Client: My target is a thyroglobulin type-1 domain-containing protein from the spider Araneus ventricosus, possibly just one domain of it.

Target sequence: MLRSPSASKIWMMPKCHKDGSFQELQCFDNPGPDDCMCVYKNGEALTRLHQGLNITQCFCYAIAYERYLKNKGAGIMKCDGSGYFKPLQCPWNSNKCSCVSRYGEEVAPPSNDRKSCDDVAHLL

Starting nanobody sequence: QVQLQESGGGLVQAGGSLRLSCAASGNTSRISAMGWYRQAPGKEREFVAGIYRIGTEYADSVKGRFTISRDNAKNTVYLQMNSLKPEDTAVYYCAADVIFDDNVYWGQGTQVTVSS

The predicted pose of the binder on its target:
């Protein structure tokens, strides 16, 4: 995927799906914890290497970027560093927060009173 | 890494108009939304209007009276407020949401006072 001209000891070959689009999770060969990044199917970098995120998958980054491209303002979702959805989701245009599973599925509906997802932690 | 500066607030008579401006600076490339909240004394901050990559959104209380717009060359968002009412009196805050950032960025606020 990414090749730095100044980083002769770090090499990454892009991984693609059969249709030629980029796989969302891109890692160095034999990666350490922080040697992966997320890209969108068109190759747009969604995260950067070596930012301390310890990316393990790209579910949230890919879905959130897709929603951003589709102009779904109120539905822009927040990700944790590793690439899953944060449980508590609070749209910027509302005082109502909801809870989602780590894969982004709603497990508690939007509510003005919601300050955490502790009450539904077993569903996250 | 985004700084927001509001301007254009003031005192105006009911039925009058004001135009607020919010200039964004810093790392503005991944701003997903910009817009306005307001807070009247003793009340929670409430959404007023937002502008996205495509399209706009308004709170029901301001639809038809307020218009949000953007000058991309200046990274500046405007709120045209017409037919102002005393209940529009509040501190108006510019806000920006940045994709993949946990924070909503806020300006310092600008006072709008609508007198009878």
């Amino acid at each position: 995927m990414l090749r730095s001209p100044s980083a002769s000891k770090i090499w990454m070959m892009p991984k693609c799906h059969k249709d030629g689009s980029f796989q969302e999770l891109q890692c160095f060969d034999n990666p350490g914890p922080d040697d992966c990044m997320c890209v969108y199917k068109n190759g747009e970098a969604l995260t950067r290497l070596h930012q301390g995120l310890n990316i393990t998958q790209c579910f949230c980054y890919a879905i959130a970027y897709e929603r951003y491209l589709k102009n779904k303002g109120a539905g822009i979702m927040k990700c944790d560093g590793s690439g899953y959805f944060k449980p508590l989701q609070c749209p910027w245009n509302s005082n109502k927060c909801s809870c989602v599973s780590r894969y982004g599925e709603e497990v508690a509906p939007p509510s003005n009173d919601r300050k955490s997802c502790d009450d539904v932690a077993h569903l996250l | 890494q985004v700084q927001l500066q509001e301007s254009g607030g003031g005192l105006v008579q009911a039925g009058g108009s004001l135009r607020l401006s919010c200039a964004a600076s810093g790392n503005t490339s991944r701003i997903s939304a910009m817009g306005w909240y307001r807070q009247a004394p003793g009340k929670e901050r409430e959404f007023v209007a937002g502008i996205y990559r495509i399209g706009t959104e308004y709170a029901d209380s301001v639809k038809g009276r307020f218009t949000i717009s953007r000058d991309n060359a200046k990274n500046t968002v405007y709120l045209q407020m017409n037919s102002l009412k005393p209940e529009d009196t509040a501190v108006y805050y510019c806000a920006a949401d940045v994709i993949f950032d946990d924070n909503v960025y806020w300006g310092q606020g600008t006072q709008v006072t609508v007198s009878s």

Where is the site?

Consultant: It spans a target helix bearing Tyr61, Tyr65 and Tyr68, and loops bearing Glu44, Lys78, Lys86 and Trp92. Numbering is sequential along each chain, with no antibody scheme. Every structure and every gain or loss of binding discussed here is computed, not measured.

Client: Taking the best design so far as the baseline, summarise what Ser32Asn/Ile54Ser does to binding.

Consultant: Predicted binding is greatly enhanced. In CDR1, Ser32 lay against target Tyr68; Asn32 instead packs on target Gly73 and Ile76 and hydrogen-bonds to the Gly73 backbone, a natural partner for an amide. In CDR2, Ser54 settles against target Asn71, which Ile54 only grazed. Either replacement may contribute, and both enter the baseline.

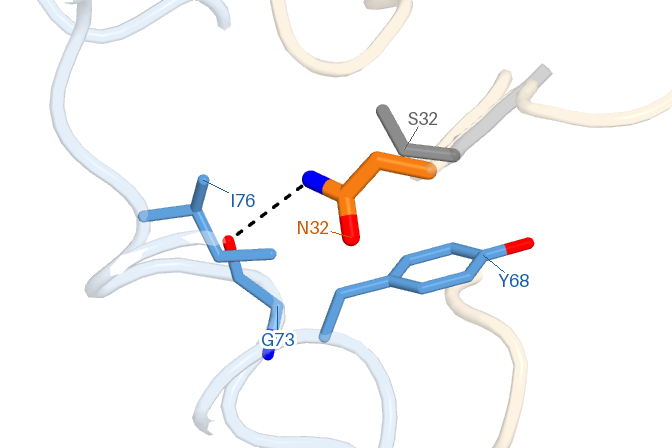
Ser32Asn with target Tyr68, Gly73 and Ile76, showing the old side chain in gray, the new in orange and target residues in blue. The close-ups each come from a single predicted structure, whose polar contacts are dashed; the text goes by what most predictions agree on, which may be fewer bonds.

Client: True or false: Arg30Met/Tyr52Ala changes binding very little.

Consultant: False; predicted binding deteriorates sharply, and the mutant has no reliable pose. Arg30 in CDR1 forms a salt bridge with target Glu44, while Tyr52 in CDR2 covers target Gly73, Ala74 and Trp92. Methionine lacks the charge and alanine the ring, so either could be responsible.

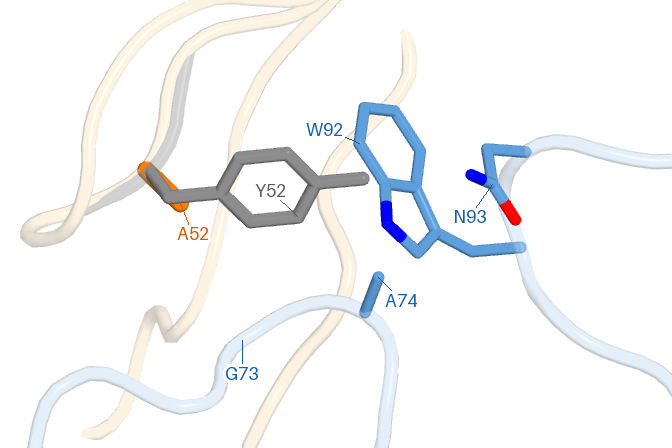
Tyr52Ala laid onto the baseline pose, with target Gly73, Ala74, Trp92 and Asn93.

Client: Is Gly35Tyr/Ala95Ile expected to increase affinity?

Consultant: No; a large decrease is expected, with no convincing placement. The binder's Gly35 skims target Trp92, and its Ala95 rests against it. These small residues probably leave room for the indole ring, which bulkier ones would crowd.

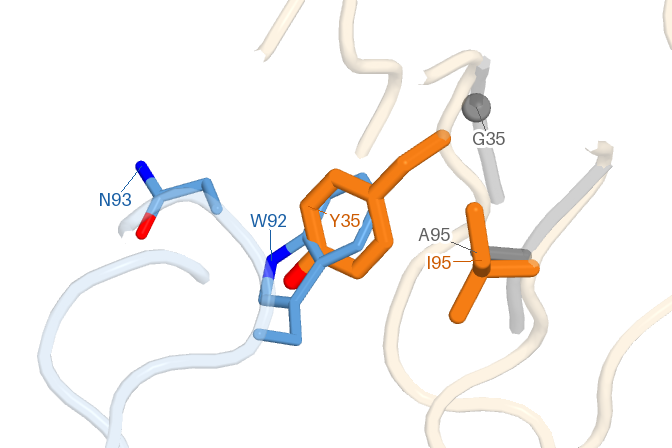
Gly35Tyr/Ala95Ile laid onto the baseline pose, with target Trp92 and Asn93.

Client: If Glu57Ser were the only difference from the baseline, would binding remain the same?

Consultant: No, it is predicted to fall steeply. Glu57 in CDR2 hydrogen-bonds to target Asn93, and serine bonds to that residue's backbone instead. Despite new contacts at target Asn71, framework residues Tyr37 and Arg45 lose contacts along target Asn93 to Asn95. Glutamate's reach may keep that loop aligned.

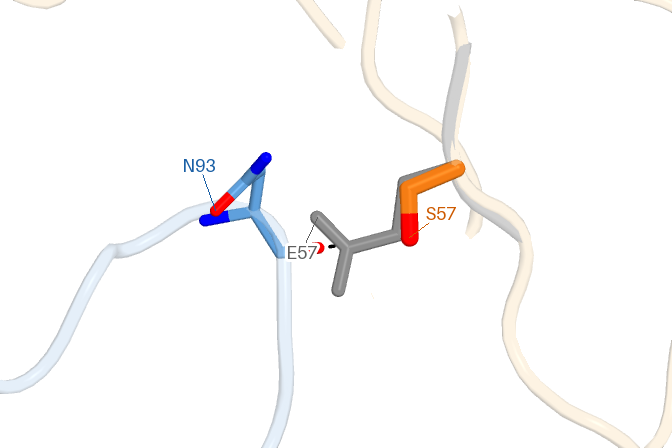
Glu57Ser with target Asn93, the old binder laid onto the new pose.

Client: Does Asn32Ala make this a better binder?

Consultant: No, a much worse one in the prediction. Alanine touches target Tyr68 and Ile76 but cannot bond to the Gly73 backbone. The binder's Tyr52, Arg53 and Val98 also lose hydrogen bonds, suggesting that Asn32 steadies the surrounding interface.

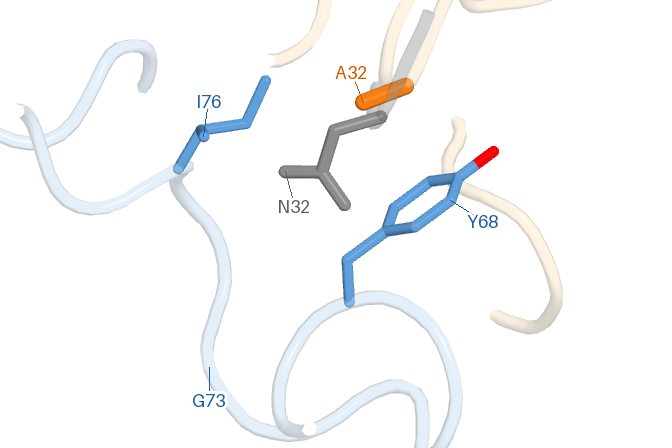
Asn32Ala with target Tyr68, Gly73 and Ile76.

Client: Could Asp97Ala/Phe100Leu give a tighter hold?

Consultant: No, the modelled hold is far looser, and the pose uncertain. In CDR3, Asp97 pairs with target Lys78, and Phe100 nestles against target Leu46, Tyr61 and Tyr65. The mutant gives up both a charge and an aromatic ring, so their effects cannot be separated.

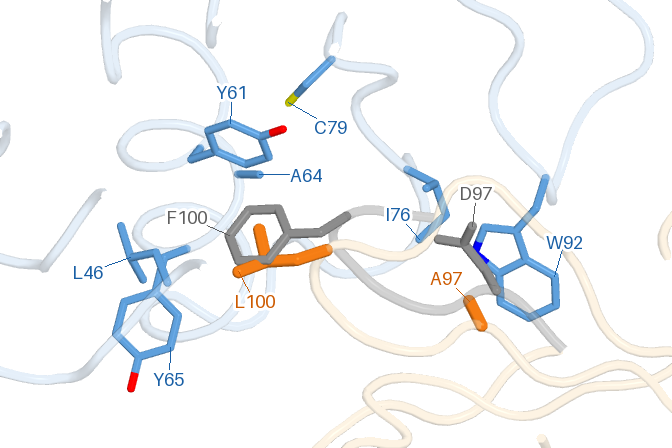
Asp97Ala/Phe100Leu with target Leu46, Tyr61, Ala64, Tyr65, Ile76, Cys79 and Trp92.

Client: What is the binding consequence of Gly50Ala?

Consultant: Predicted binding is greatly reduced, with no dependable pose. Gly50 in CDR2 only brushes target Trp92. Even a methyl group may be too much here, or the binder's backbone may need glycine's flexibility.

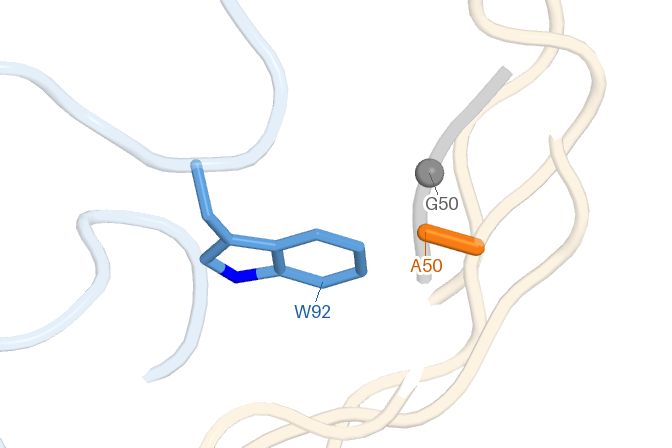
Gly50Ala with target Trp92.

Client: True or false: Arg30Gly/Arg53Val leaves binding about the same.

Consultant: False; computed binding drops heavily, and no clear pose emerges. Glycine cannot make Arg30's salt bridge with target Glu44. Arg53 in CDR2 lies along target Tyr68 and bonds to its backbone, which valine's short, nonpolar side chain cannot imitate. Either loss could matter.

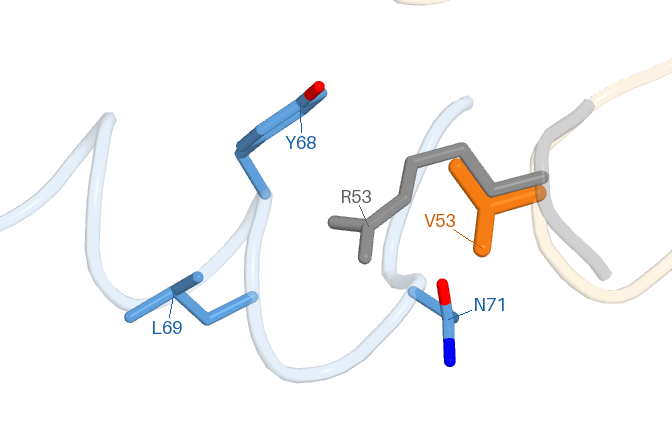
Arg53Val laid onto the baseline pose, with target Tyr68, Leu69 and Asn71.

Client: Should Tyr52Leu/Glu57Tyr raise affinity?

Consultant: No; a large decrease is expected. Leu52 touches target Ala74 and Gly75, abandoning tyrosine's packing and hydrogen bond with target Trp92. Tyr57 packs on target Ala74 and Asn93 without glutamate's hydrogen bond. The binder's Asn32 leaves target Gly73, and new framework contacts apparently fail to compensate.

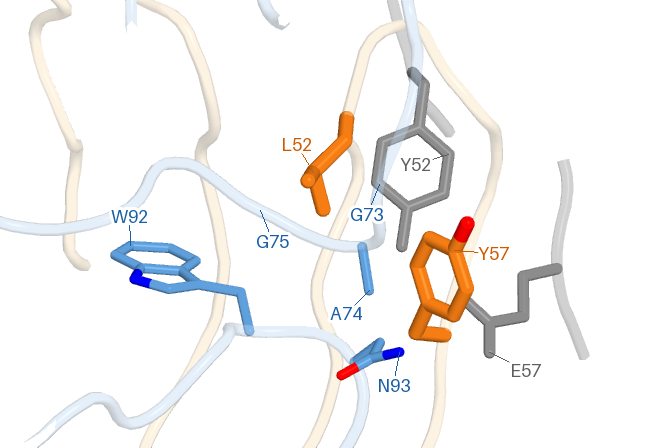
Tyr52Leu/Glu57Tyr with target Gly73, Ala74, Gly75, Trp92 and Asn93.

Client: With only Ser29Tyr/Ser54Ala changed, would binding stay the same?

Consultant: No, it is predicted to decrease greatly. Yet Tyr29 in CDR1 keeps serine's backbone hydrogen bond to target Tyr68, and Ala54 still packs on target Asn71. The contacts do not explain this result.

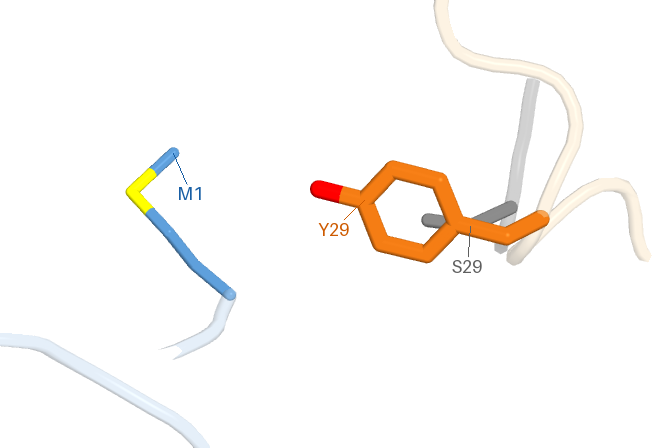
Ser29Tyr with target Met1.

Client: Does Ala33Pro/Ile99Val improve the binder?

Consultant: No, it is modelled as far worse, without a trustworthy pose. Ala33 in CDR1 touches target Trp92, and Ile99 in CDR3 sits against target Tyr65, Tyr68 and Ile76. Proline might distort the backbone, or valine might underfill that hydrophobic patch.

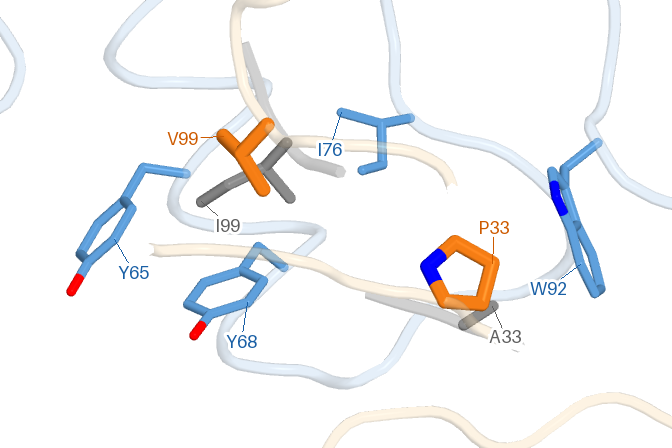
Ala33Pro/Ile99Val with target Tyr65, Tyr68, Ile76 and Trp92.

Client: Could Ile99Leu tighten the hold?

Consultant: Yes, a tighter hold is predicted. Leucine keeps isoleucine's contacts with target Tyr65, Tyr68 and Ile76 and also reaches Ala64. It is the same size but branches farther from the backbone, which seems to fit the helix better. Leu99 joins the baseline.

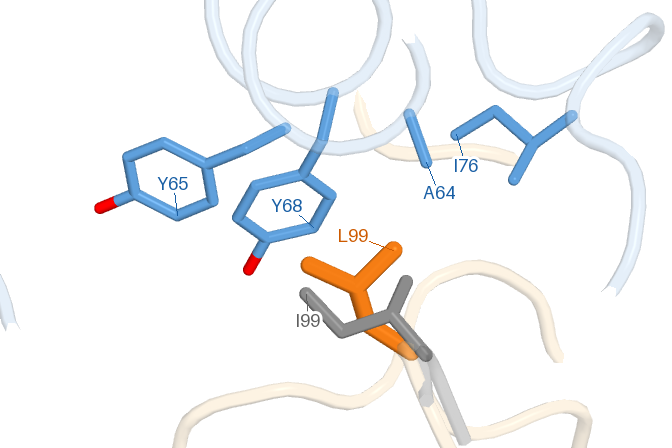
Ile99Leu with target Ala64, Tyr65, Tyr68 and Ile76.

Client: Summarise the effect of Gly50Ala/Leu99Phe.

Consultant: Predicted binding is much reduced, and the placement unreliable. Phenylalanine might crowd Leu99's spot against the target helix. However, Gly50Ala, beside target Trp92, already unsettled the pose alone, so this says little about phenylalanine.

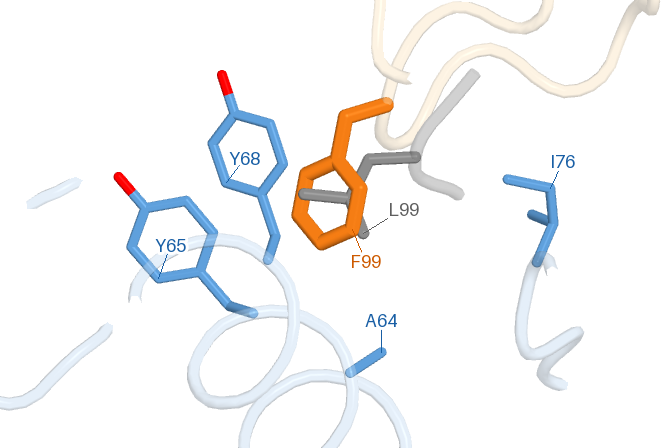
Leu99Phe with target Ala64, Tyr65, Tyr68 and Ile76.

Client: True or false: Ser29Gly/Asp102Ser makes little difference.

Consultant: False; predicted binding deteriorates greatly. Gly29 loses serine's backbone bond to target Tyr68, perhaps through added flexibility. In CDR3, Asp102's salt bridge with target Lys86 gives way to a backbone hydrogen bond from Ser102. Framework contacts along target Asn93 to Asn95 also rearrange, and neither replacement can be singled out.

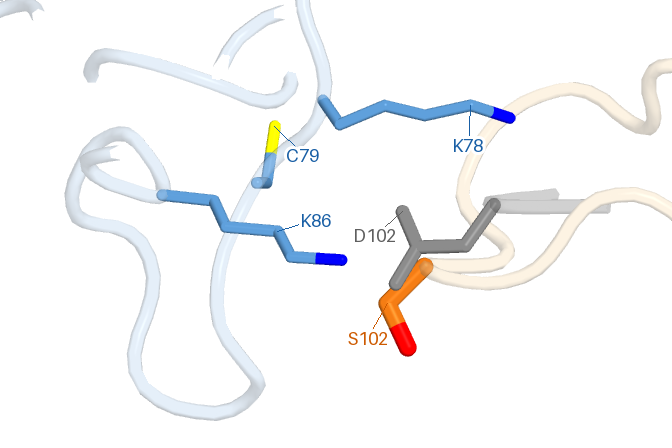
Asp102Ser with target Lys78, Cys79 and Lys86.

Client: Is higher affinity expected from Arg53Val/Asp102Thr?

Consultant: No; much lower affinity is expected, with no settled pose. Valine lacks Arg53's reach to the target Tyr68 backbone, and threonine lacks Asp102's charge for target Lys86. Both mutants containing Val53 fare badly, but each carries another replacement.

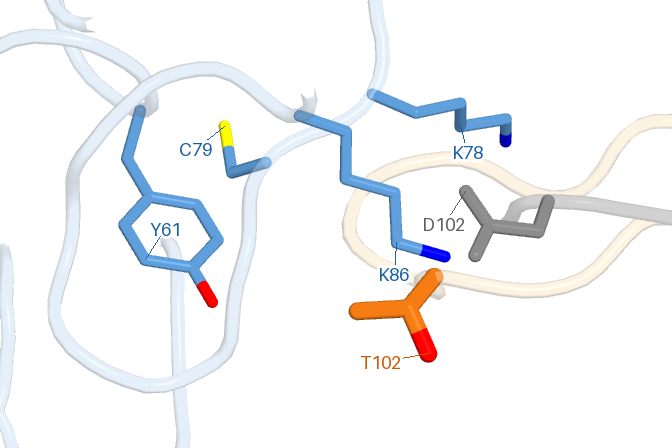
Asp102Thr with target Tyr61, Lys78, Cys79 and Lys86.

Client: If Asp97Pro were the sole change, would binding hold steady?

Consultant: No, a large fall is predicted. Proline keeps aspartate's contact with target Trp92 and adds Ile76, but forfeits the Lys78 salt bridge. The binder's Ser29 and Asn32 lose their hydrogen bonds too. The missing charge, the constrained backbone or both may be responsible.

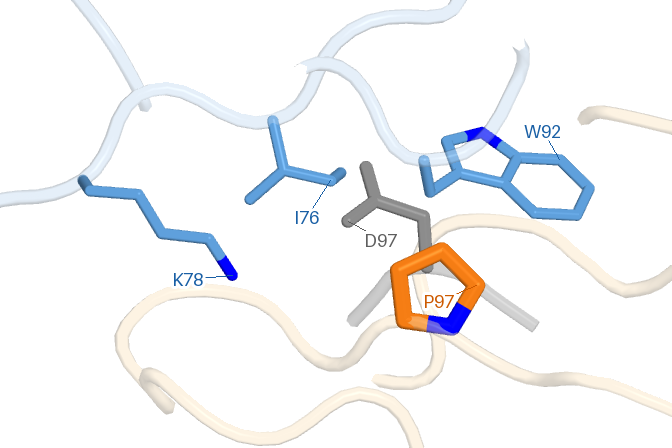
Asp97Pro with target Ile76, Lys78 and Trp92.

Client: Does Arg53Tyr/Leu99Ile make a better binder?

Consultant: No, a far worse one by prediction, lacking a credible pose. Isoleucine gives up leucine's contact with target Ala64, but the previous baseline docked with it. That points to Tyr53, whose rigid ring probably cannot reproduce arginine's packing and backbone bond at target Tyr68.

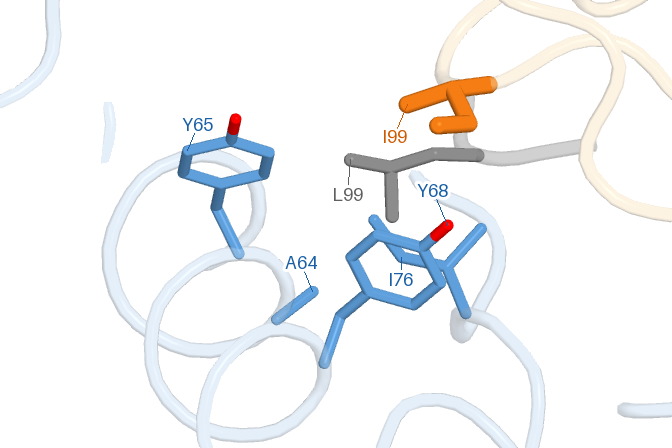
Leu99Ile with target Ala64, Tyr65, Tyr68 and Ile76.

Client: Could Ala95Trp/Leu99Arg strengthen the grip?

Consultant: No, the computed grip is much looser, and the pose unresolved. Tryptophan puts great bulk where Ala95 meets target Trp92, while arginine brings charge into Leu99's hydrophobic patch. Either could plausibly disrupt the fit.

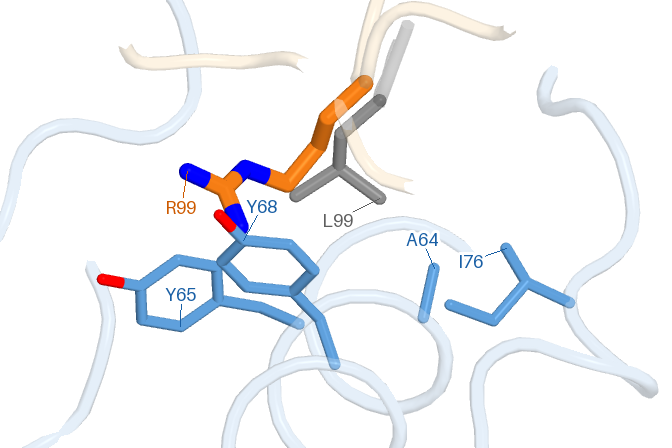
Leu99Arg laid onto the baseline pose, with target Ala64, Tyr65, Tyr68 and Ile76.

Client: How does Tyr52Asp affect binding?

Consultant: Predicted binding is greatly reduced. Aspartate only grazes target Gly73 and Asn93, losing tyrosine's packing on Gly73, Ala74 and Trp92 and its hydrogen bond to Trp92. The binder's Asn32 also leaves Gly73. With the alanine and leucine mutants, this suggests that tyrosine's ring helps hold these target loops in place.

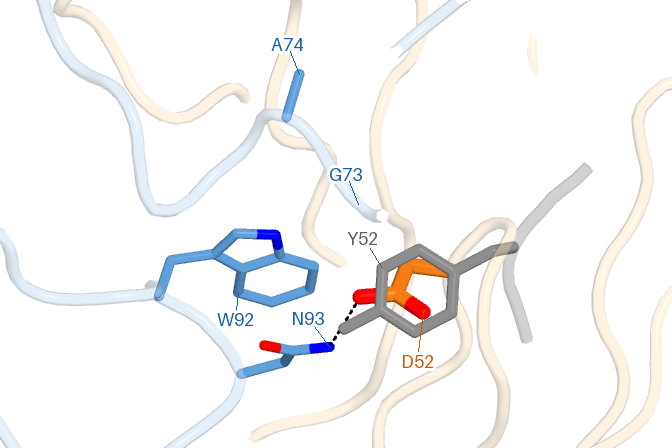
Tyr52Asp with target Gly73, Ala74, Trp92 and Asn93.

Client: Which design is best overall?

Consultant: The one carrying Ser32Asn/Ile54Ser/Ile99Leu. It has a confidently modelled interface and is predicted to bind far better than the start.

Final sequence: QVQLQESGGGLVQAGGSLRLSCAASGNTSRINAMGWYRQAPGKEREFVAGIYRSGTEYADSVKGRFTISRDNAKNTVYLQMNSLKPEDTAVYYCAADVLFDDNVYWGQGTQVTVSS

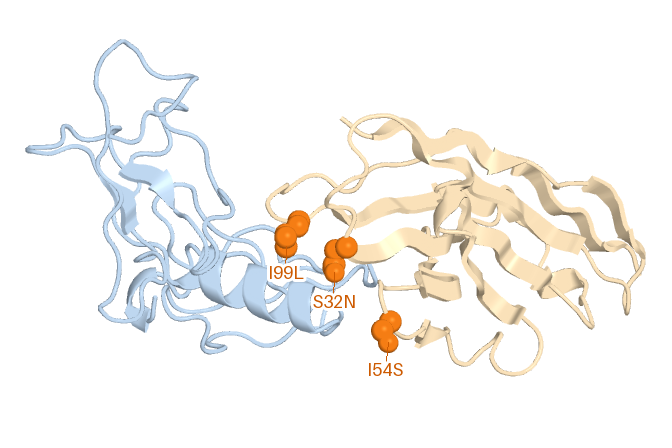
The final complex, with the target pale blue, the binder pale orange and side chains that differ from the start as orange spheres.

Client: What does this target want from a binder?

Consultant: The predictions favor room for target Trp92, with small binder residues Ala33, Gly35, Gly50 and Ala95 near it and aromatic Tyr37, Phe47 and Tyr52 against it. For the target helix, they favor hydrophobic Leu99 and Phe100. Polar support comes from the binder's Asn32, Arg53 and Glu57, which bond to target Gly73, Tyr68 and Asn93 respectively. Charges are complementary: binder Arg30 meets target Glu44, Asp97 meets Lys78, and Asp102 meets Lys86.

Single replacements give the clearest support for binder positions 32, 50, 52, 57, 97 and 99; the rest relies mostly on paired changes and modelled contacts. The predictions favor keeping Tyr52's ring, and avoiding added bulk around target Trp92, shortened hydrogen-bonding side chains at 32 and 57, and the loss of paired charges.